# Side-chain replacements in a minibinder against a DUF1488 protein

The binder covers a surface formed by a helix, the loop that follows it, the start of the next helix and the end of a nearby strand. This patch, which mixes hydrophobic and charged side chains, belongs to a DUF1488 domain-containing protein from Oxalobacteraceae.

Target sequence: MSQASTEVKVTKAGVGFSVCVEFVNRECFISNEALIKLASQMFTAIGPMKTFRELEPNITGVARRMVRAGVQGTPLQLTPNTFQ

Starting minibinder, 90 residues: SEEEREELVKEFLKAQAEFIDKYWDDLEEVVEEFKKTKDLKWLKEKIKEKAKEKGVKPLEILAIIFWIGDEGEDSILSENPEKLIKKLLN

Predicted structure:
């Protein structure tokens, strides 16, 4: 069951969230710059929470892929270069 | 109207990308005060004031205010966002 209200924290620098890969939670962080880049490509949303929620499947999918690929870091950093 | 929405979003995102780091601290104070009072007339005048002070368009100030105030579904927006934007820029 999807939990739209799972711990998502908006900060001055971006949005913190978690993904679960093979039953292990991984803390992640997407920067404001990455959110703005994604919002620009999709012509959607005008704020960090609205942008994150609208694009959440893409953002979390990328994060899970990074975890499976062994990308290090706590929190796992998603930057503009993470997205093409 | 869809074309107008798309153009508005483009202008908001451009302003956000260009000015969010530069003006965050100053405009955060405006957002916090508006959250307390919910005074739209005050906010409209403050947006004009900040735009003049910084040499930018009122729309560019509003874009940053919306970004800062978007902490959840209803943080700063108490009505339809498109309608609120028109009220604040007219």
């Amino acid at each position: 069951m999807s939990q739209a209200s799972t711990e998502v924290k908006v900060t001055k620098a971006g949005v913190g969230f978690s993904v679960c890969v093979e039953f292990v939670n991984r803390e992640c962080f997407i920067s404001n710059e990455a959110l703005i880049k994604l919002a620009s490509q999709m012509f959607t949303a005008i704020g960090p929470m609205k942008t994150f929620r609208e694009l959440e499947p893409n953002i979390t999918g990328v994060a899970r892929r990074m975890v499976r690929a062994g990308v290090q870091g706590t929190p796992l950093q998603l930057t503009p270069n993470t997205f093409q | 109207s869809e074309e107008e929405r798309e153009e508005l979003v483009k202008e908001f995102l451009k302003a956000q990308a260009e000015f969010i780091d530069k003006y965050w601290d100053d405009l955060e104070e405006v957002v916090e005060e508006f959250k307390k009072t919910k005074d739209l007339k005050w906010l409209k005048e403050k947006i004009k004031e900040k735009a003049k002070e910084k040499g930018v368009k009122p729309l560019e100030i509003l874009a940053i205010i919306f970004w800062i105030g978007d902490e959840g579904e209803d943080s700063i927006l108490s009505e339809n966002p498109e309608k609120l934007i028109k009220k604040l820029l007219n």

All structures and outcomes here are computed predictions, and none has been confirmed by experiment. Each candidate carries one replacement and is compared with the working design, the best variant up to that point.

## 1. Leucine 13 to tyrosine

Changing leucine 13 to tyrosine, in the binder's first helix, leaves predicted binding about the same. Leucine touches the target's Ala39, while tyrosine also reaches Ser40 and Ala45 and hydrogen-bonds to the Thr44 backbone. The extra contacts bring no evident benefit, and leucine stays.

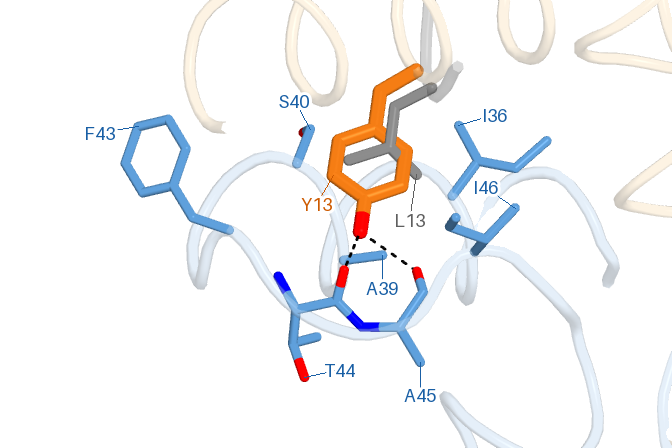
Leucine 13 (gray) to tyrosine (orange), with target residues including Ala39, Ser40, Thr44 and Ala45 in blue. The close-ups each come from a single predicted structure, whose polar contacts are dashed; the discussion ignores those that don't recur across predictions.

## 2. Aspartate 70 to serine

Converting aspartate 70 to serine is predicted to impair binding. From a binder loop, aspartate lies against target residues Gly47 to Lys50, hydrogen-bonds to the Met49 and Lys50 backbone, and forms a salt bridge with Lys50. The serine variant cannot be placed reliably, perhaps because a short, neutral side chain cannot sustain these bonds.

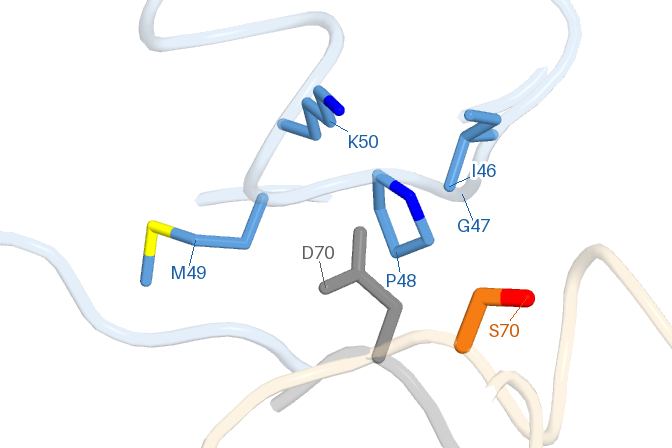
Aspartate 70 to serine, beside target residues Ile46 to Lys50.

## 3. Phenylalanine 12 to arginine

Predicted binding is weaker on changing phenylalanine 12 to arginine in the first helix. The ring rests on the target's Ile46, a hydrophobic partner that probably suits a charged group poorly. How the arginine variant docks remains uncertain.

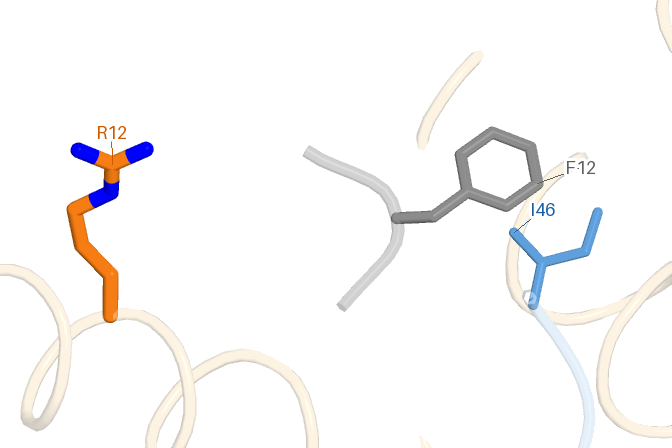
Phenylalanine 12 to arginine, overlaid on the earlier pose, near target Ile46.

## 4. Lysine 10 to isoleucine

The replacement of lysine 10 to isoleucine is predicted to be harmless, but offers no gain and is not kept. Either side chain contacts the target's Phe43 from the first helix, suggesting that a hydrocarbon surface suffices. Elsewhere, target Lys50 trades its salt bridge with binder Asp70 for a backbone hydrogen bond with binder Ser78.

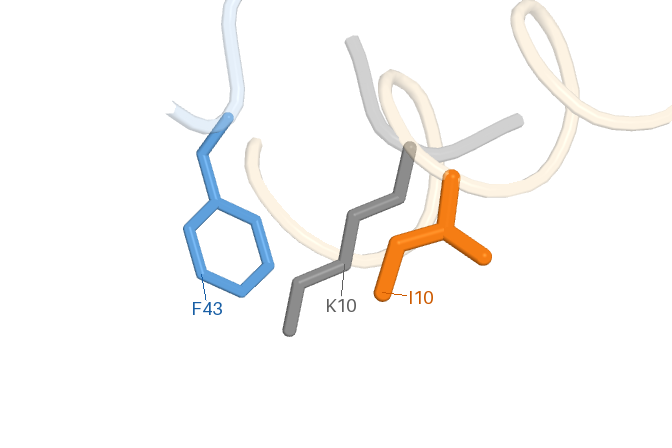
Lysine 10 to isoleucine, beside target Phe43.

## 5. Valine 9 to tyrosine

Changing valine 9 to tyrosine is predicted to improve binding, and this candidate becomes the working design. Valine, in the first helix, meets the target's Phe43, whereas tyrosine lies against Thr44 and Ile46. The larger ring plausibly helps by reaching further along the target loop.

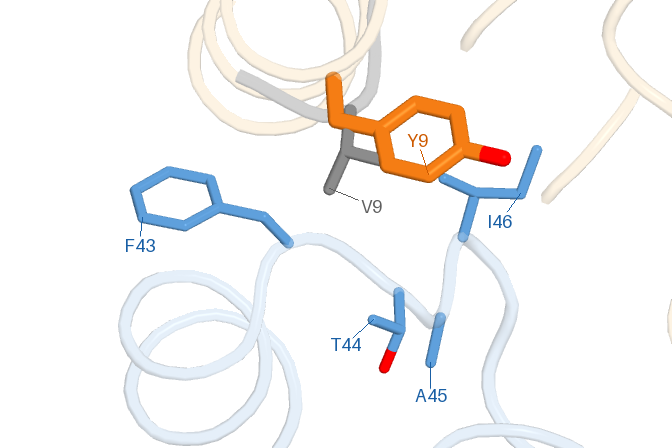
Valine 9 to tyrosine, with target residues Phe43 to Ile46.

## 6. Aspartate 70 to methionine

Predicted binding is far weaker after changing aspartate 70 to methionine. No dependable pose emerges, so the cause must be inferred: methionine lacks the carboxylate that accepts hydrogen bonds from the target backbone at Met49 and Lys50.

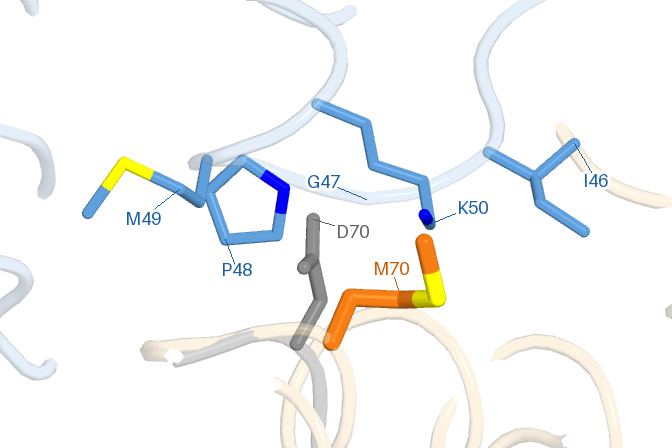
Aspartate 70 to methionine, overlaid on the earlier pose, with target residues Ile46 to Lys50.

## 7. Leucine 13 to tyrosine, alongside Tyr9

With Tyr9 in the binder, changing leucine 13 to tyrosine is expected to help, and it is carried forward. Where leucine touches only the target's Ala39, tyrosine also contacts Ser40, Phe43, Ala45 and Ile46, and hydrogen-bonds to the Ala39 and Ala45 backbone. Binder Tyr9 shifts from target Thr44 to Ala45. Because the same replacement is neutral alongside Val9, the two tyrosines, a helical turn apart, appear to cooperate.

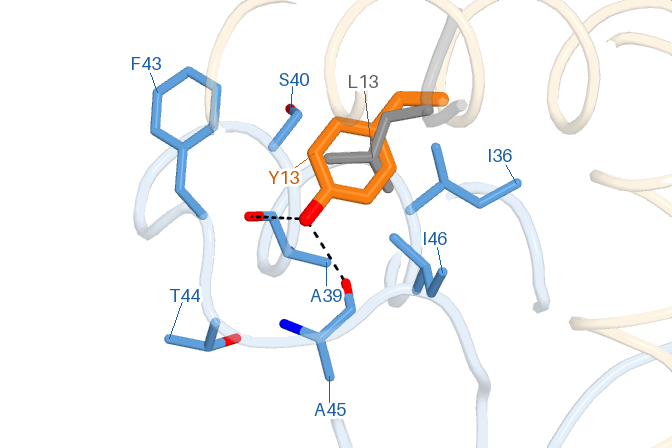
Leucine 13 to tyrosine, with target residues including Ala39, Phe43, Ala45 and Ile46.

## 8. Glycine 72 to leucine

Converting glycine 72 to leucine in the binder loop is expected to hurt. Glycine only grazes the target's Met49, and leucine finds no stable partner. Binder Glu73 and Asp74 gain salt bridges to target Lys50, but binder Asp70 loses its packing and backbone hydrogen bond there. Glycine's flexibility may let the loop position Asp70.

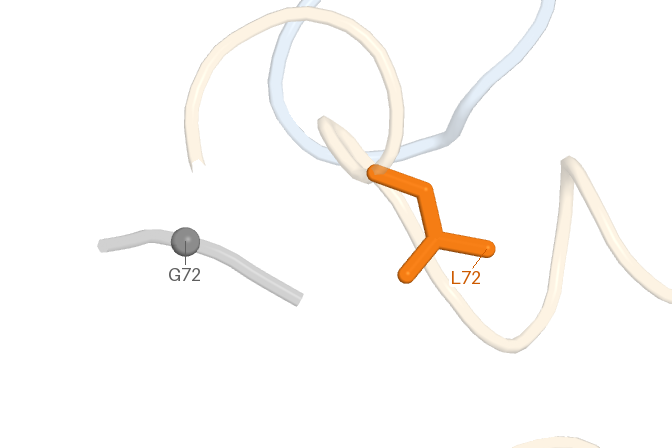
Glycine 72 to leucine, with the old binder overlaid on the new pose and no target residue near enough to draw.

## 9. Tryptophan 67 to valine

Changing tryptophan 67 to valine, in the third helix, is predicted to impair binding severely. Tryptophan spans the target's Asn32, Leu35, Ile36, Ile46, Gly47 and Pro48, and hydrogen-bonds to Asn32. Valine reaches only Pro48, presumably leaving a gap between the target's helix and loop.

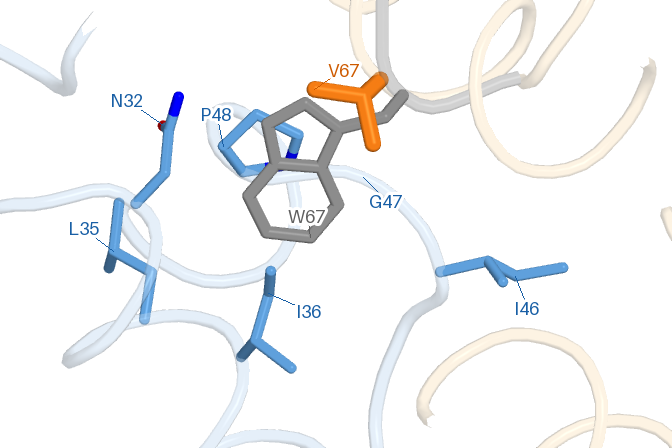
Tryptophan 67 to valine, with target Asn32, Leu35, Ile36 and Ile46 to Pro48.

## 10. Aspartate 25 to glutamate

Lengthening aspartate 25 to glutamate makes little difference to predicted binding, so aspartate remains. Both form a salt bridge from the first helix to the target's Lys12, which seems to accommodate either length.

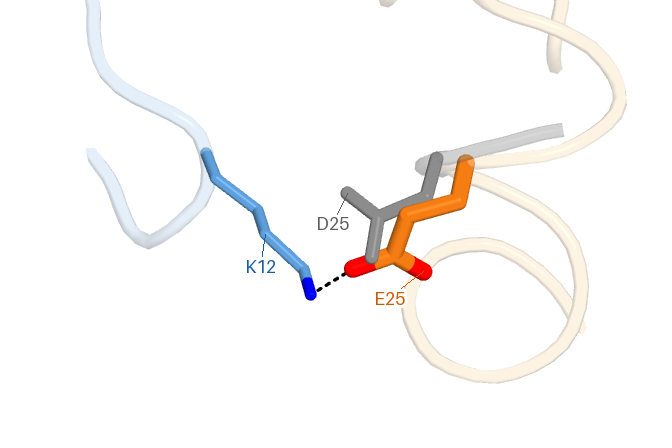
Aspartate 25 to glutamate, beside target Lys12.

## 11. Aspartate 70 to valine

The change of aspartate 70 to valine is predicted to be very harmful. Valine touches the target's Ile46 but gives up the contacts from Gly47 to Lys50, and binder Gln16 loses its hydrogen bond to the Ile46 backbone. Nonpolar packing appears a poor substitute for aspartate's polar bonds.

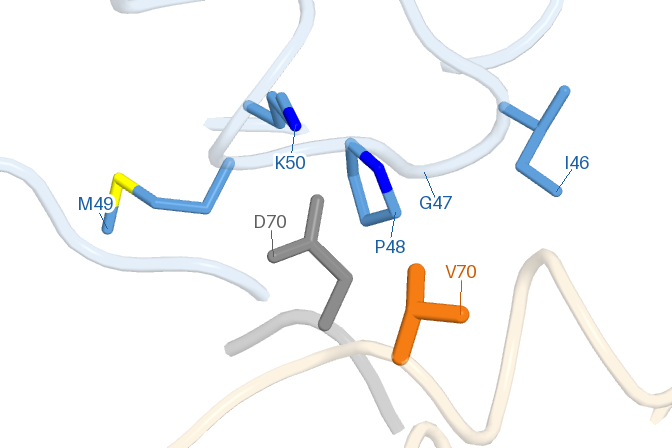
Aspartate 70 to valine, with target residues Ile46 to Lys50.

## 12. Isoleucine 20 to leucine

Predicted binding is stronger on changing isoleucine 20 to leucine, which joins the working design. Isoleucine scarcely reaches the target's Asn32 from the first helix, while leucine settles against it. As the two are isomers, the benefit probably comes from where the side chain branches.

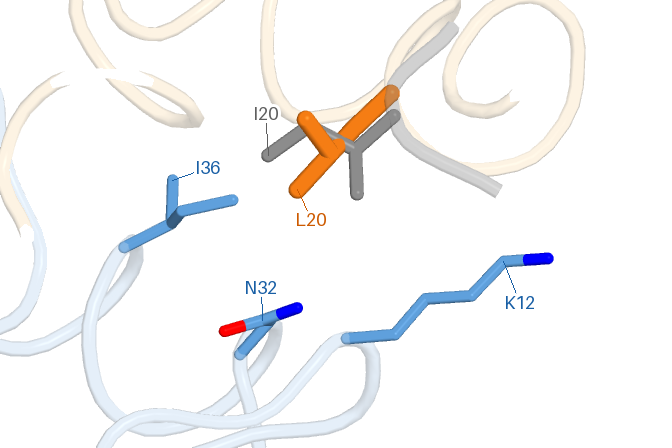
Isoleucine 20 to leucine, with target Lys12, Asn32 and Ile36.

## 13. Phenylalanine 12 to tyrosine

Converting phenylalanine 12 to tyrosine is expected to hurt greatly. The ring moves from the target's Ile46 to Ala45, while binder Trp67 and Tyr13 lose touch with target Ile46 and Phe43, respectively. Together with the arginine result, this suggests that the site tolerates polar groups poorly.

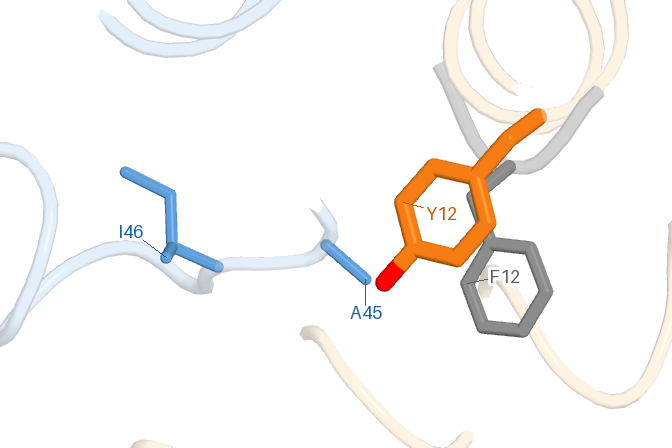
Phenylalanine 12 to tyrosine, beside target Ala45 and Ile46.

## 14. Tyrosine 9 to threonine

Changing tyrosine 9 to threonine makes predicted binding much weaker. Threonine retains the target's Phe43 but loses Ala45 and Ile46. Binder Tyr13 also loses packing against that loop, and binder Arg5 its hydrogen bond to the Phe43 backbone. Like valine, threonine seems too short to span the loop.

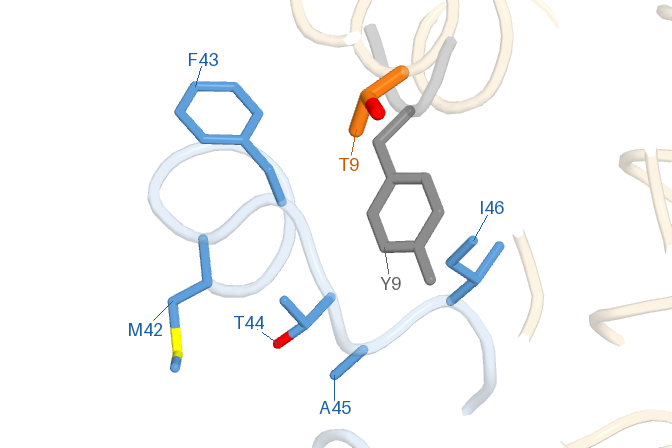
Tyrosine 9 to threonine, with target residues Met42 to Ile46.

## 15. Aspartate 70 to tyrosine

A large loss of binding is predicted on changing aspartate 70 to tyrosine. The ring contacts only the target's Ile46, the backbone hydrogen bonds disappear, and binder Leu77 parts from target Ile46 and Lys50. Small, hydrophobic and aromatic substitutes all fall short, pointing to a need for the compact carboxylate.

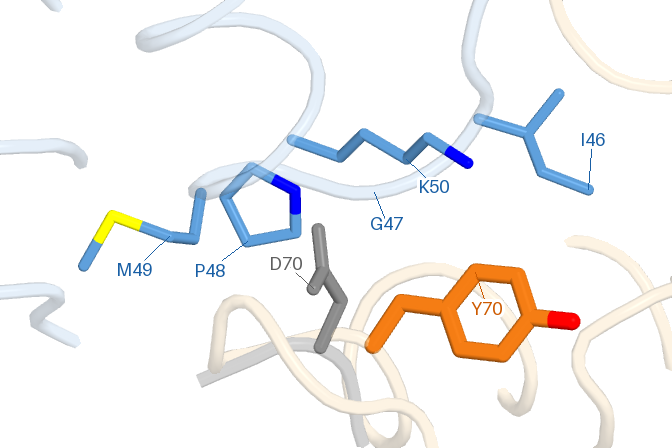
Aspartate 70 to tyrosine, with target residues Ile46 to Lys50.

## 16. Tyrosine 13 to phenylalanine

Converting tyrosine 13 to phenylalanine is predicted to impair binding sharply. The ring still meets the target's Ala39, Ser40 and Ile46, but loses Phe43, Ala45 and the backbone hydrogen bonds. Since only the hydroxyl is removed, those bonds probably hold the ring against the loop.

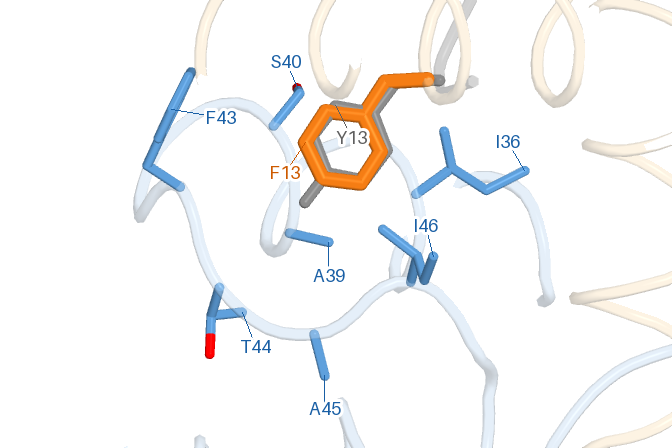
Tyrosine 13 to phenylalanine, with target residues including Ala39, Ser40, Ala45 and Ile46.

## The resulting design and the target's preferences

The best design overall is candidate 12, which combines valine 9 to tyrosine, leucine 13 to tyrosine and isoleucine 20 to leucine. Its predicted binding is far stronger than that of the starting design, and its interface is modelled with confidence.

Final sequence: SEEEREELYKEFYKAQAEFLDKYWDDLEEVVEEFKKTKDLKWLKEKIKEKAKEKGVKPLEILAIIFWIGDEGEDSILSENPEKLIKKLLN

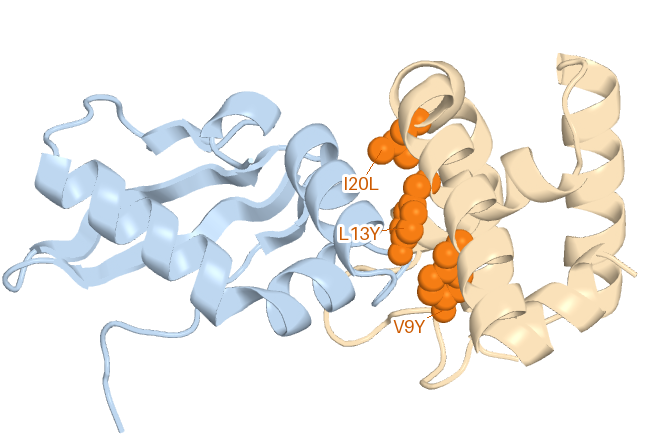
The final complex, with the target pale blue, the binder pale orange and side chains that differ from the start as orange spheres.

The predictions favor a binder that surrounds the target's Ile46 with aromatic side chains: a large ring such as tyrosine at position 9, nonpolar phenylalanine at 12, tyrosine at 13 and tryptophan at 67. They also favor hydrogen bonds to the target backbone, from the binder's Tyr13 hydroxyl and Asp70 carboxylate, with leucine at 20 and glycine at 72 in support. Binder position 10 accepts lysine or isoleucine, and position 25 either acidic residue. The changes to avoid are small side chains at 9 or 67, polar groups at 12, loss of the hydroxyl at 13, bulk at 72 and neutral substitutes for Asp70.